# Minibinder design against a DUF2141 protein

The target is a DUF2141 domain-containing protein from Ignavibacteria.

Target sequence: MGSISIKITGFSNDIGDCRFAIDNSEDVYESDDSVYIGKVLPIINNEVILKIDSLEYGYYAIKVFHDENSDGEIDTNFLGIPTEDYGYSNDASGWFGPPSWESAKFLLDRQDMSVEIIVD

Starting binder: QYPGANGGGPVARARSVLENVRKLKPKEQVETLQGLIVHVENARPESEEEHQQVLAMFRDELAAAKKAYKKQQQ

In silico complex, binder last:
């Protein structure tokens, strides 16, 4: 069992919410509607800070986005490409679309670890 | 819901992008697809297989859009 302390920075403003998800497998990460643990968090001074406890050791990936209108969905342009701030663990990005599980995943193998995510 | 949760990897995103491209007029489809192909050609792919698949999908669509544009001008 371990805990992850997460700091998310780079929000352009505090309007709306931060939508946070952490996934514990490739299947969940690649799914349309599943997350392992999801949270809707207020943004305070352009930051979000949270801690998740009681996690089994293993691989995780974190994804977040700035939901400025609080509708639960990321805003996109006419091609369906995101226009709101978002970020992934390991500062991952994809060559065409969202990053792979392999790029975003990190190992929890200790009782306490820290992760920082920068949205842009 | 989240970027990446809506349909998986690059091939799924390419499929979704093409659905929206098809809503454009043929000339705009040609121009949009030409830009997308250049973008993907200059990318650093994680998977060569998916990279070639996305390029093929966009190139096939471009050929269809060019044919439609030429027919519209007759």
């Amino acid at each position: 069992m371990g805990s992850i302390s997460i700091k998310i920075t780079g929000f352009s403003n505090d309007i709306g919410d931060c939508r946070f998800a952490i996934d514990n497998s490739e299947d969940v990460y690649e799914s349309d509607d599943s997350v392992y643990i999801g949270k809707v968090l207020p943004i305070i001074n352009n930051e979000v800070i949270l801690k998740i406890d009681s996690l089994e050791y293993g691989y995780y990936a974190i994804k977040v986005f700035h939901d400025e209108n609080s509708d639960g969905e990321i805003d996109t342009n006419f091609l369906g490409i995101p226009t709101e701030d978002y970020g992934y663990s390991n500062d991952a990005s994809g060559w065409f679309g969202p990053p792979s599980w392999e790029s975003a995943k990190f190992l929890l193998d200790r009782q306490d670890m820290s992760v920082e995510i920068i949205v842009d | 819901q989240y970027p990446g949760a809506n349909g998986g990897g690059p091939v799924a995103r390419a499929r979704s992008v093409l659905e929206n491209v098809r809503k454009l007029k043929p000339k705009e489809q040609v121009e949009t697809l030409q830009g997308l192909i250049v973008h993907v050609e200059n990318a650093r792919p994680e998977s060569e297989e998916e990279h070639q698949q996305v390029l093929a999908m966009f190139r096939d669509e471009l050929a269809a859009a060019k044919k439609a544009y030429k027919k519209q001008q007759q």

All structures, gains and losses here are computed predictions, and none has been confirmed by experiment.

## Target Phe96 and the surrounding surface

The first candidate puts phenylalanine in place of His39, on the binder's second helix, with no appreciable predicted change. Either ring rests against target Phe96, so the more hydrophobic one finds no new partner. The starting design remains the running best.

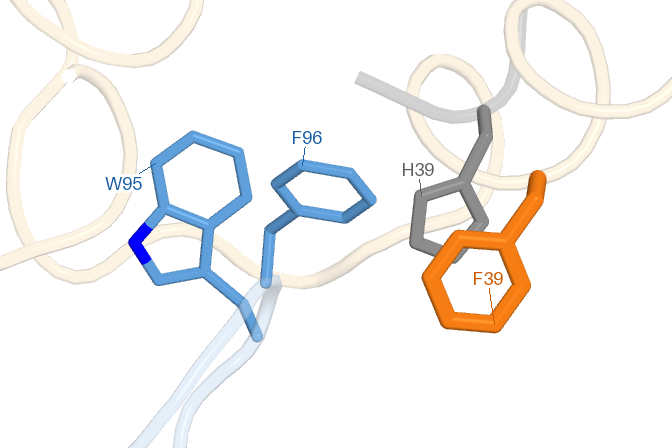
Phenylalanine in place of His39 near target Trp95 and Phe96, with the old side chain gray, the new one orange and target residues blue. In every panel, a dashed line is a polar contact in that particular model; a bond that most other predictions lack is treated as absent in the text.

Phenylalanine in place of Arg13, on the first helix, brings a predicted gain. The arginine lay against target Phe96 and Gly97; the ring keeps both and also reaches target Ile81. An uncharged aromatic group probably suits this nonpolar patch better. Elsewhere, binder Val54 picks up target Phe96, while binder Glu46 loses its hydrogen bonds to target Ser100 and Ser103. The mutation is kept.

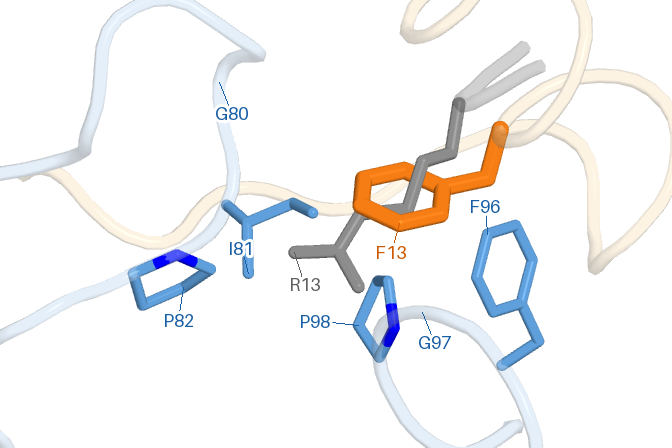
Phenylalanine in place of Arg13, with target Ile81, Phe96 and Gly97.

Combining tryptophan in place of Phe13, valine in place of Leu24 and phenylalanine in place of Glu46 gives a large predicted loss. The old residues covered the target's Ile81/Phe96 patch, Phe78 and Trp95, respectively. This candidate cannot be placed reliably on the target, so no single mutation can be blamed, and all are dropped.

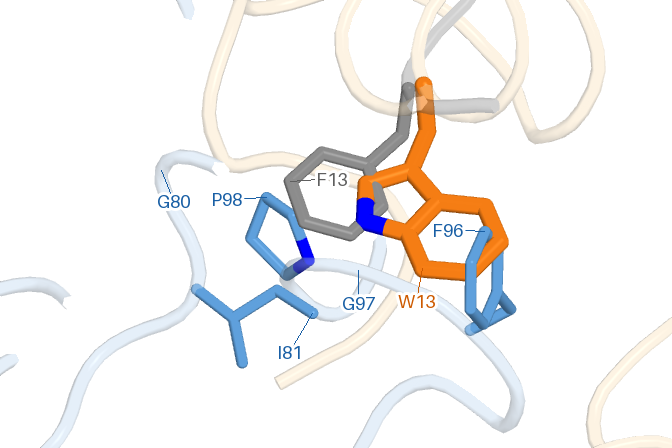
Tryptophan in place of Phe13, laid onto the earlier pose beside target Ile81, Phe96 and Gly97.

The next candidate has glutamate in place of Tyr2, alanine in place of Val17 and arginine in place of Glu46, and its predicted loss is large. The original side chains touched target Val35, Leu79 and Trp95, respectively. Reduced hydrophobic contact may contribute, but there is no dependable complex in which to check. The running best stands.

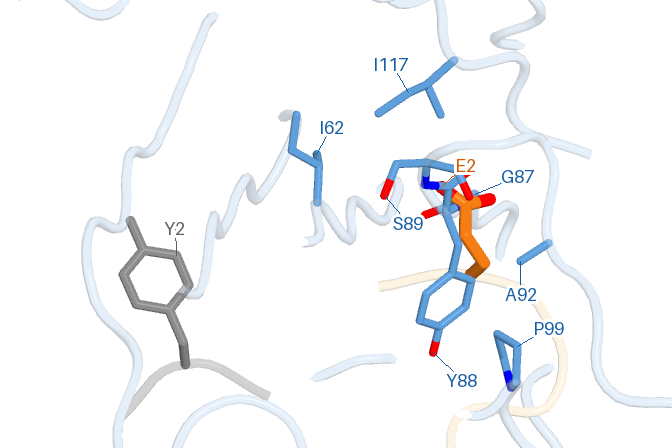
Glutamate in place of Tyr2, laid onto the earlier pose with target Ile62, Tyr88 and Pro99.

## The helices around target Trp95 and Phe96

Asparagine in place of His51, on the third helix, produces a predicted loss and is discarded. Both residues contact target Trp95, and binder Glu50 now leans on it too. The contacts alone do not explain the result, though histidine's ring may offer the indole a better surface than a small amide does.

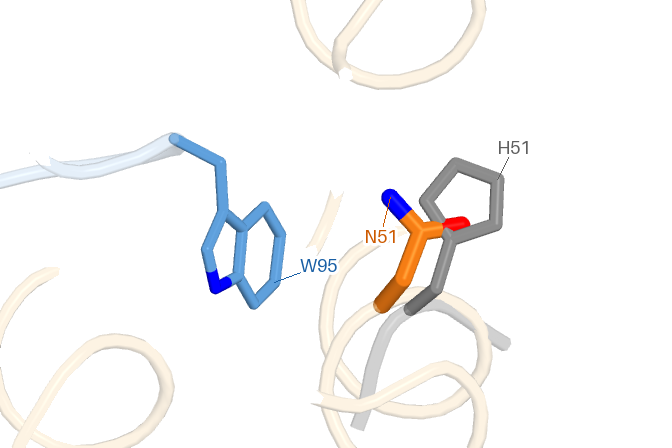
Asparagine in place of His51, beside target Trp95.

With aspartate in place of Glu50, the prediction is essentially level. Either acid only grazes target Trp95. Farther away, binder Tyr2 gains contact with target Phe20, and binder Gly7 forms a backbone hydrogen bond with target Glu30, without a net benefit. The running best retains its glutamate.

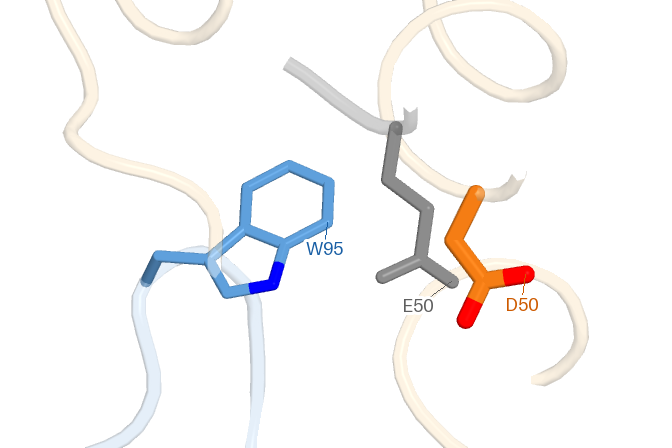
Aspartate in place of Glu50, beside target Trp95.

Phenylalanine in place of Val40, on the second helix, causes a large predicted loss. The valine sat against target Phe96, whereas the mutant has no reliable binding orientation. A likely reading is that the space fits a compact side chain and cannot take a ring. Valine stays.

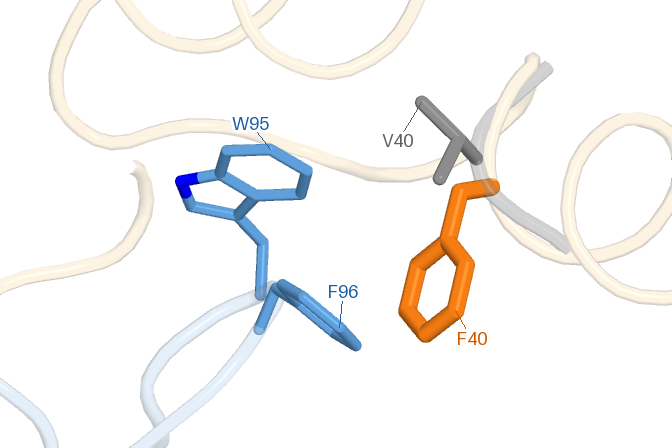
Phenylalanine in place of Val40, with target Trp95 and Phe96.

## The binder's N-terminal loop and the interface rim

Together, glutamate in place of Gly4, arginine in place of Ser16 and aspartate in place of Glu50 yield a predicted gain, and all enter the running best. Binder Gly4 only brushed target Tyr88. In a shifted pose, the glutamate lies against target Arg19, Phe20, Ala21 and Phe65, forms a salt bridge with that arginine, and hydrogen-bonds through its backbone to target Lys63. Binder Arg16 makes a salt bridge with target Asp32, where the serine had no stable partner.

The binder's loop also gains backbone hydrogen bonds at Asn6 and Gly7, while its Thr32 leaves target Leu79. Charge pairing is a plausible source of the gain, since binder Asp50 still hardly meets target Trp95 and was neutral alone. The individual contributions cannot be separated, however.

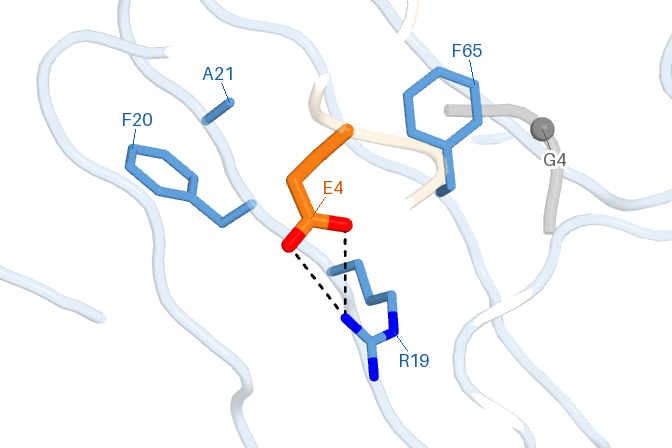
Glutamate in place of Gly4, with the old binder laid onto the new pose near target Arg19, Phe20, Ala21 and Phe65.

Serine in place of Pro10, at the start of the first helix, leads to a predicted loss. Proline nestled against target Trp95, Phe96 and Ser100. Serine keeps the aromatic neighbours and even hydrogen-bonds to them, but binder Glu4 loses its salt bridge to target Arg19. Proline's rigidity may help position the preceding loop, and it is retained.

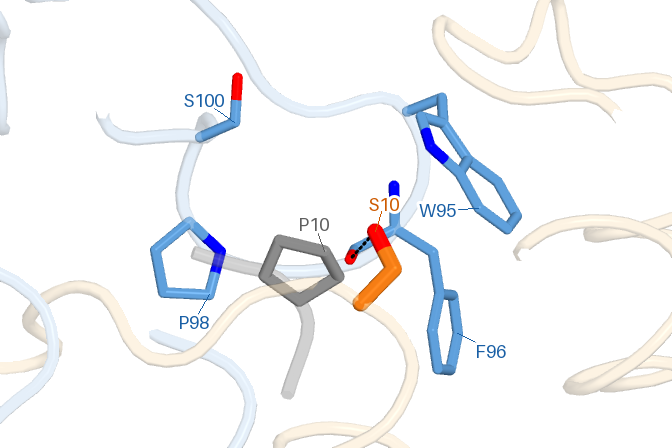
Serine in place of Pro10, with target Trp95, Phe96, Pro98 and Ser100.

For phenylalanine in place of Asp50, the predicted loss is large, so aspartate stays. The ring engages target Trp95 no more than the acid did. Meanwhile, binder Glu4 parts from target Arg19, and binder Asn6 loses its hydrogen bond to target Lys63. The local contacts do not explain these distant changes.

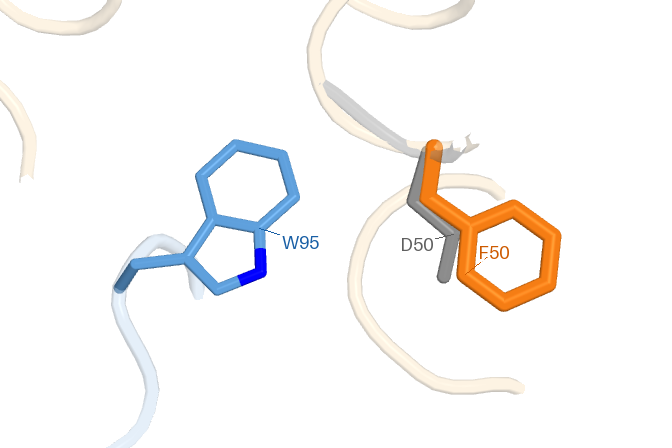
Phenylalanine in place of Asp50 near target Trp95, with the old binder laid onto the new pose.

Glutamine in place of Ala5, isoleucine in place of Gly9 and phenylalanine in place of Ala12 add up to a large predicted loss. Binder Ala5 skimmed the target loop around Asp32, binder Gly9 made a backbone hydrogen bond with target Pro99, and binder Ala12 rested on target Glu30. Added bulk could crowd this close approach, but no trustworthy pose emerges to show where. None is kept.

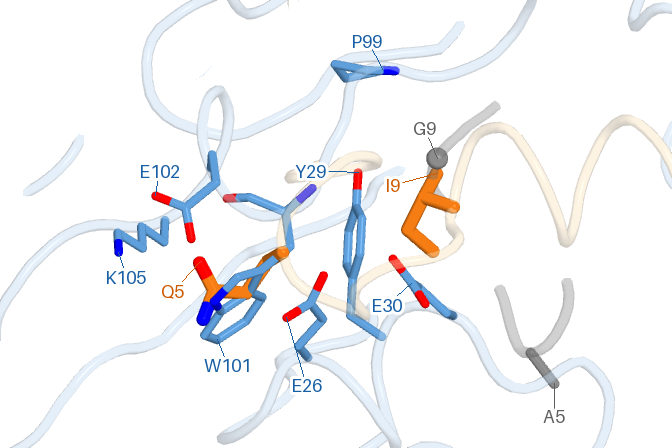
Glutamine in place of Ala5 and isoleucine in place of Gly9, laid onto the earlier pose near target Tyr29, Glu30 and Pro99.

Arginine in place of Gln53, on the third helix, gives a predicted gain and joins the running best. Neither residue has a lasting contact with the target, so the interface offers no direct explanation.

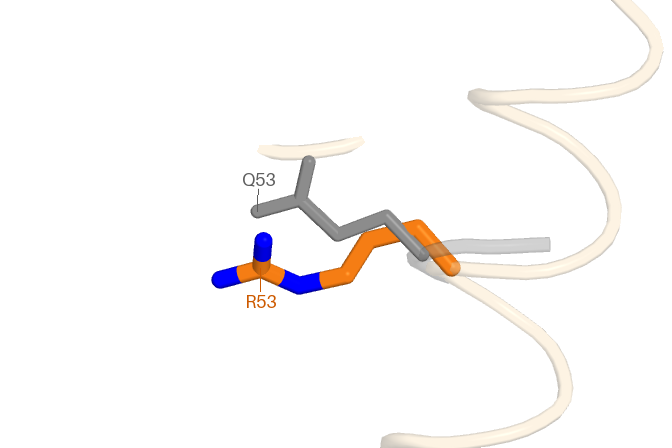
Arginine in place of Gln53, with no target residue close enough to draw.

A candidate carrying histidine in place of Gly7, isoleucine in place of Gly9 and leucine in place of Asp50 shows a large predicted loss and is dropped. The glycines' backbone hydrogen bonds to target Ser31, Asp32 and Pro99 disappear. Histidine finds no steady partner, isoleucine meets target Glu30 and Pro98, and leucine remains at the fringe of target Trp95. The binder shifts, gaining contact with target Phe78 and Phe96 but losing its Glu4 salt bridge. The loop may depend on glycine's small size and flexibility, though this combination cannot isolate that effect.

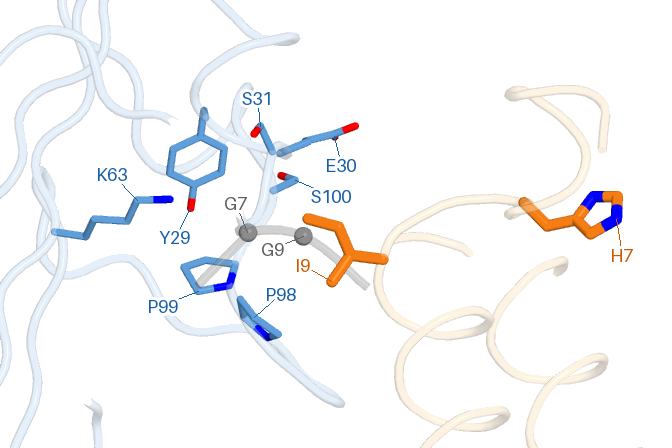
Isoleucine in place of Gly9 and histidine in place of Gly7, with target Glu30, Ser31, Pro98 and Pro99.

## The binder's helical face and adjoining loops

Phenylalanine in place of His39, tried on the current running best, now delivers a predicted gain and is carried forward. Its partner is still target Phe96. Binder Asn6 and Leu24 gain contact with target Phe65 and Phe78, respectively, while binder Asn20 lets go of target Leu79. Since this mutation was neutral in the starting design, its value appears to depend on the surrounding sequence and pose.

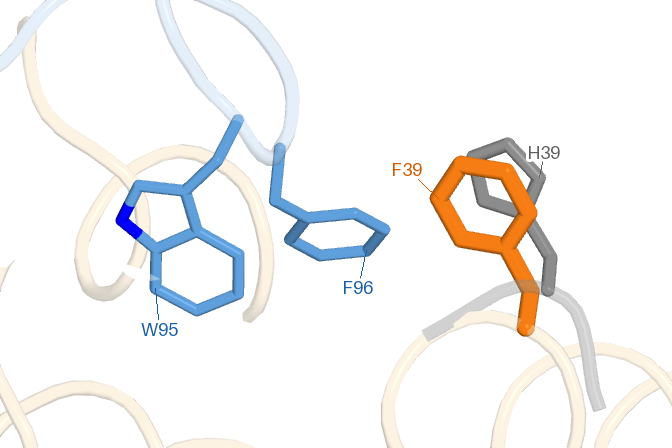
Phenylalanine in place of His39, with target Trp95 and Phe96.

Threonine in place of Phe13 results in a predicted loss. The ring spanned target Leu79, Ile81, Phe96, Gly97 and Pro98; threonine reaches only Phe96 and Gly97. Its new hydrogen bond to the target's Phe96 backbone apparently cannot repay the missing nonpolar coverage. This agrees with phenylalanine's earlier advantage over arginine, and the ring stays.

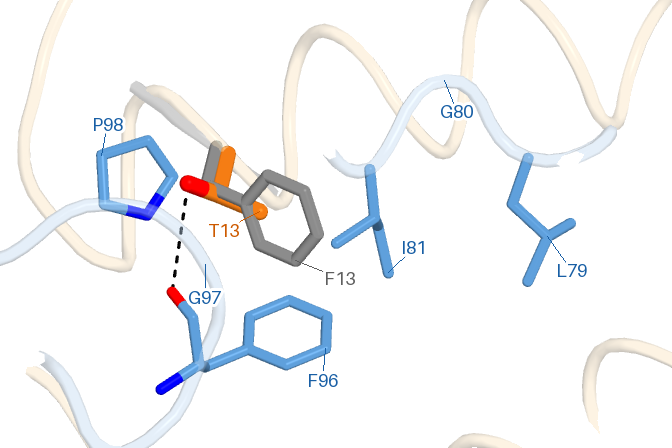
Threonine in place of Phe13, with target Leu79, Ile81, Phe96 and Pro98.

Alanine in place of Gly7 brings a large predicted loss and is discarded. Glycine's backbone hydrogen-bonded to target Ser31 and Asp32, and with just a methyl group added, the binder's placement becomes uncertain. The position probably either lacks room for a side chain or needs backbone angles that favor glycine.

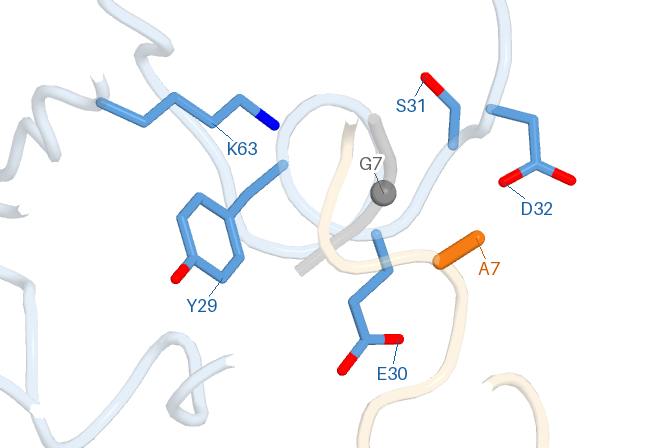
Alanine in place of Gly7, with target Glu30, Ser31, Asp32 and Lys63.

With leucine in place of Ala14, on the first helix, there is a large predicted loss. Like alanine, leucine scarcely reaches target Phe96, yet the pose moves. The helices gain contacts with target Leu79 and Phe96, while binder Pro3 leaves target Arg19, Gly72 and Ile74. Extra bulk may reseat the helices at the loop's expense. Alanine is retained.

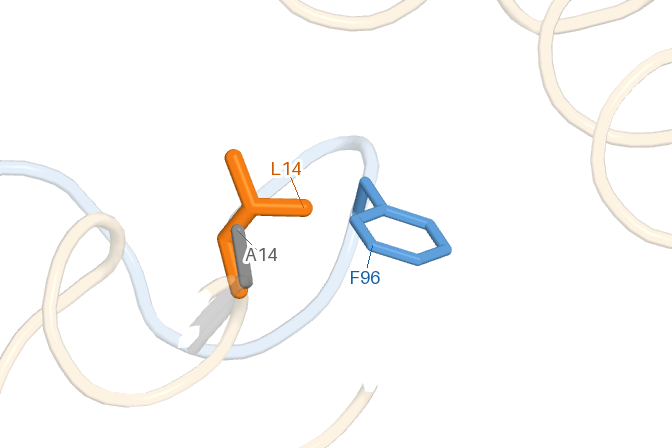
Leucine in place of Ala14, beside target Phe96.

Glutamate in place of Arg44, in the loop after the second helix, leaves the prediction about the same. Both side chains are marginal to target Trp95, which may be why reversing the charge matters little. The running best is unchanged.

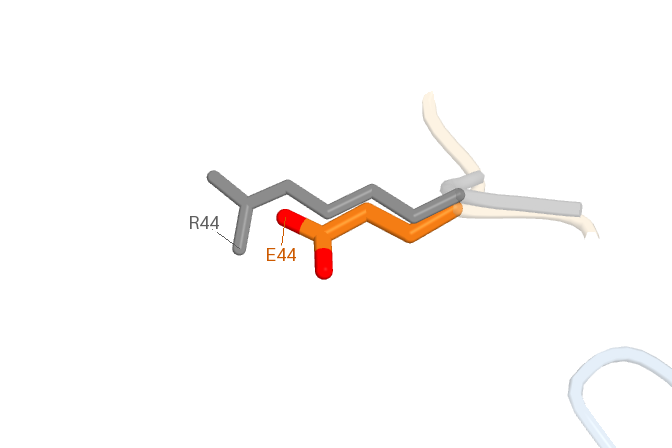
Glutamate in place of Arg44, with no target residue close enough to draw.

## The whole interface

The best design overall carries Glu4, Phe13, Arg16, Phe39, Asp50 and Arg53 as its mutations. It shows a large predicted gain over the start, with a confidently modelled interface.

Final binder: QYPEANGGGPVAFARRVLENVRKLKPKEQVETLQGLIVFVENARPESEEDHQRVLAMFRDELAAAKKAYKKQQQ

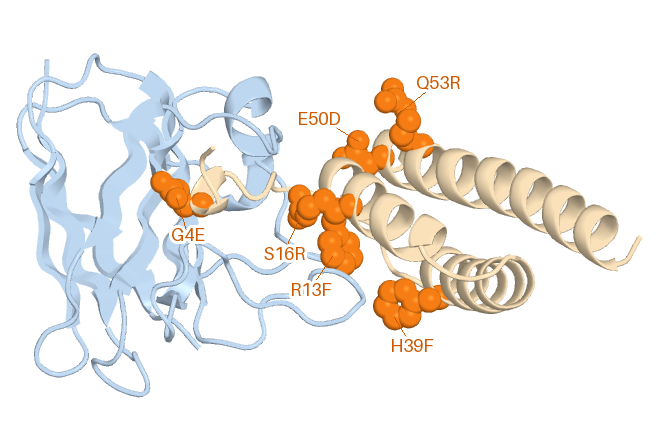
The final complex, with the target pale blue, the binder pale orange and side chains that differ from the start as orange spheres.

The predictions favor a binder that closely surrounds target Trp95 and Phe96, here using its Pro10, Phe39, Val40, His51, Val54 and Phe58, along with the loop after its second helix. Phenylalanine is preferred at binder position 13, where it links that patch to target Leu79 and Ile81. Binder Val17, Asn20 and Leu24 extend the coverage over target Leu79 and Phe78.

On the polar side, the predictions favor complementary charges: binder Glu4 against target Arg19, and binder Arg15 and Arg16 against target Asp32. The binder's glycines at positions 7 to 9 bring its backbone close enough to hydrogen-bond with the target's. Binder Arg53 is also favored, for reasons the contacts do not reveal.

In the binder, the predictions argue against adding a side chain at Gly7, enlarging Ala14 or Val40, putting phenylalanine at position 50, or trading the rings of Pro10, Phe13 and His51 for small polar groups, even where the trade creates a hydrogen bond.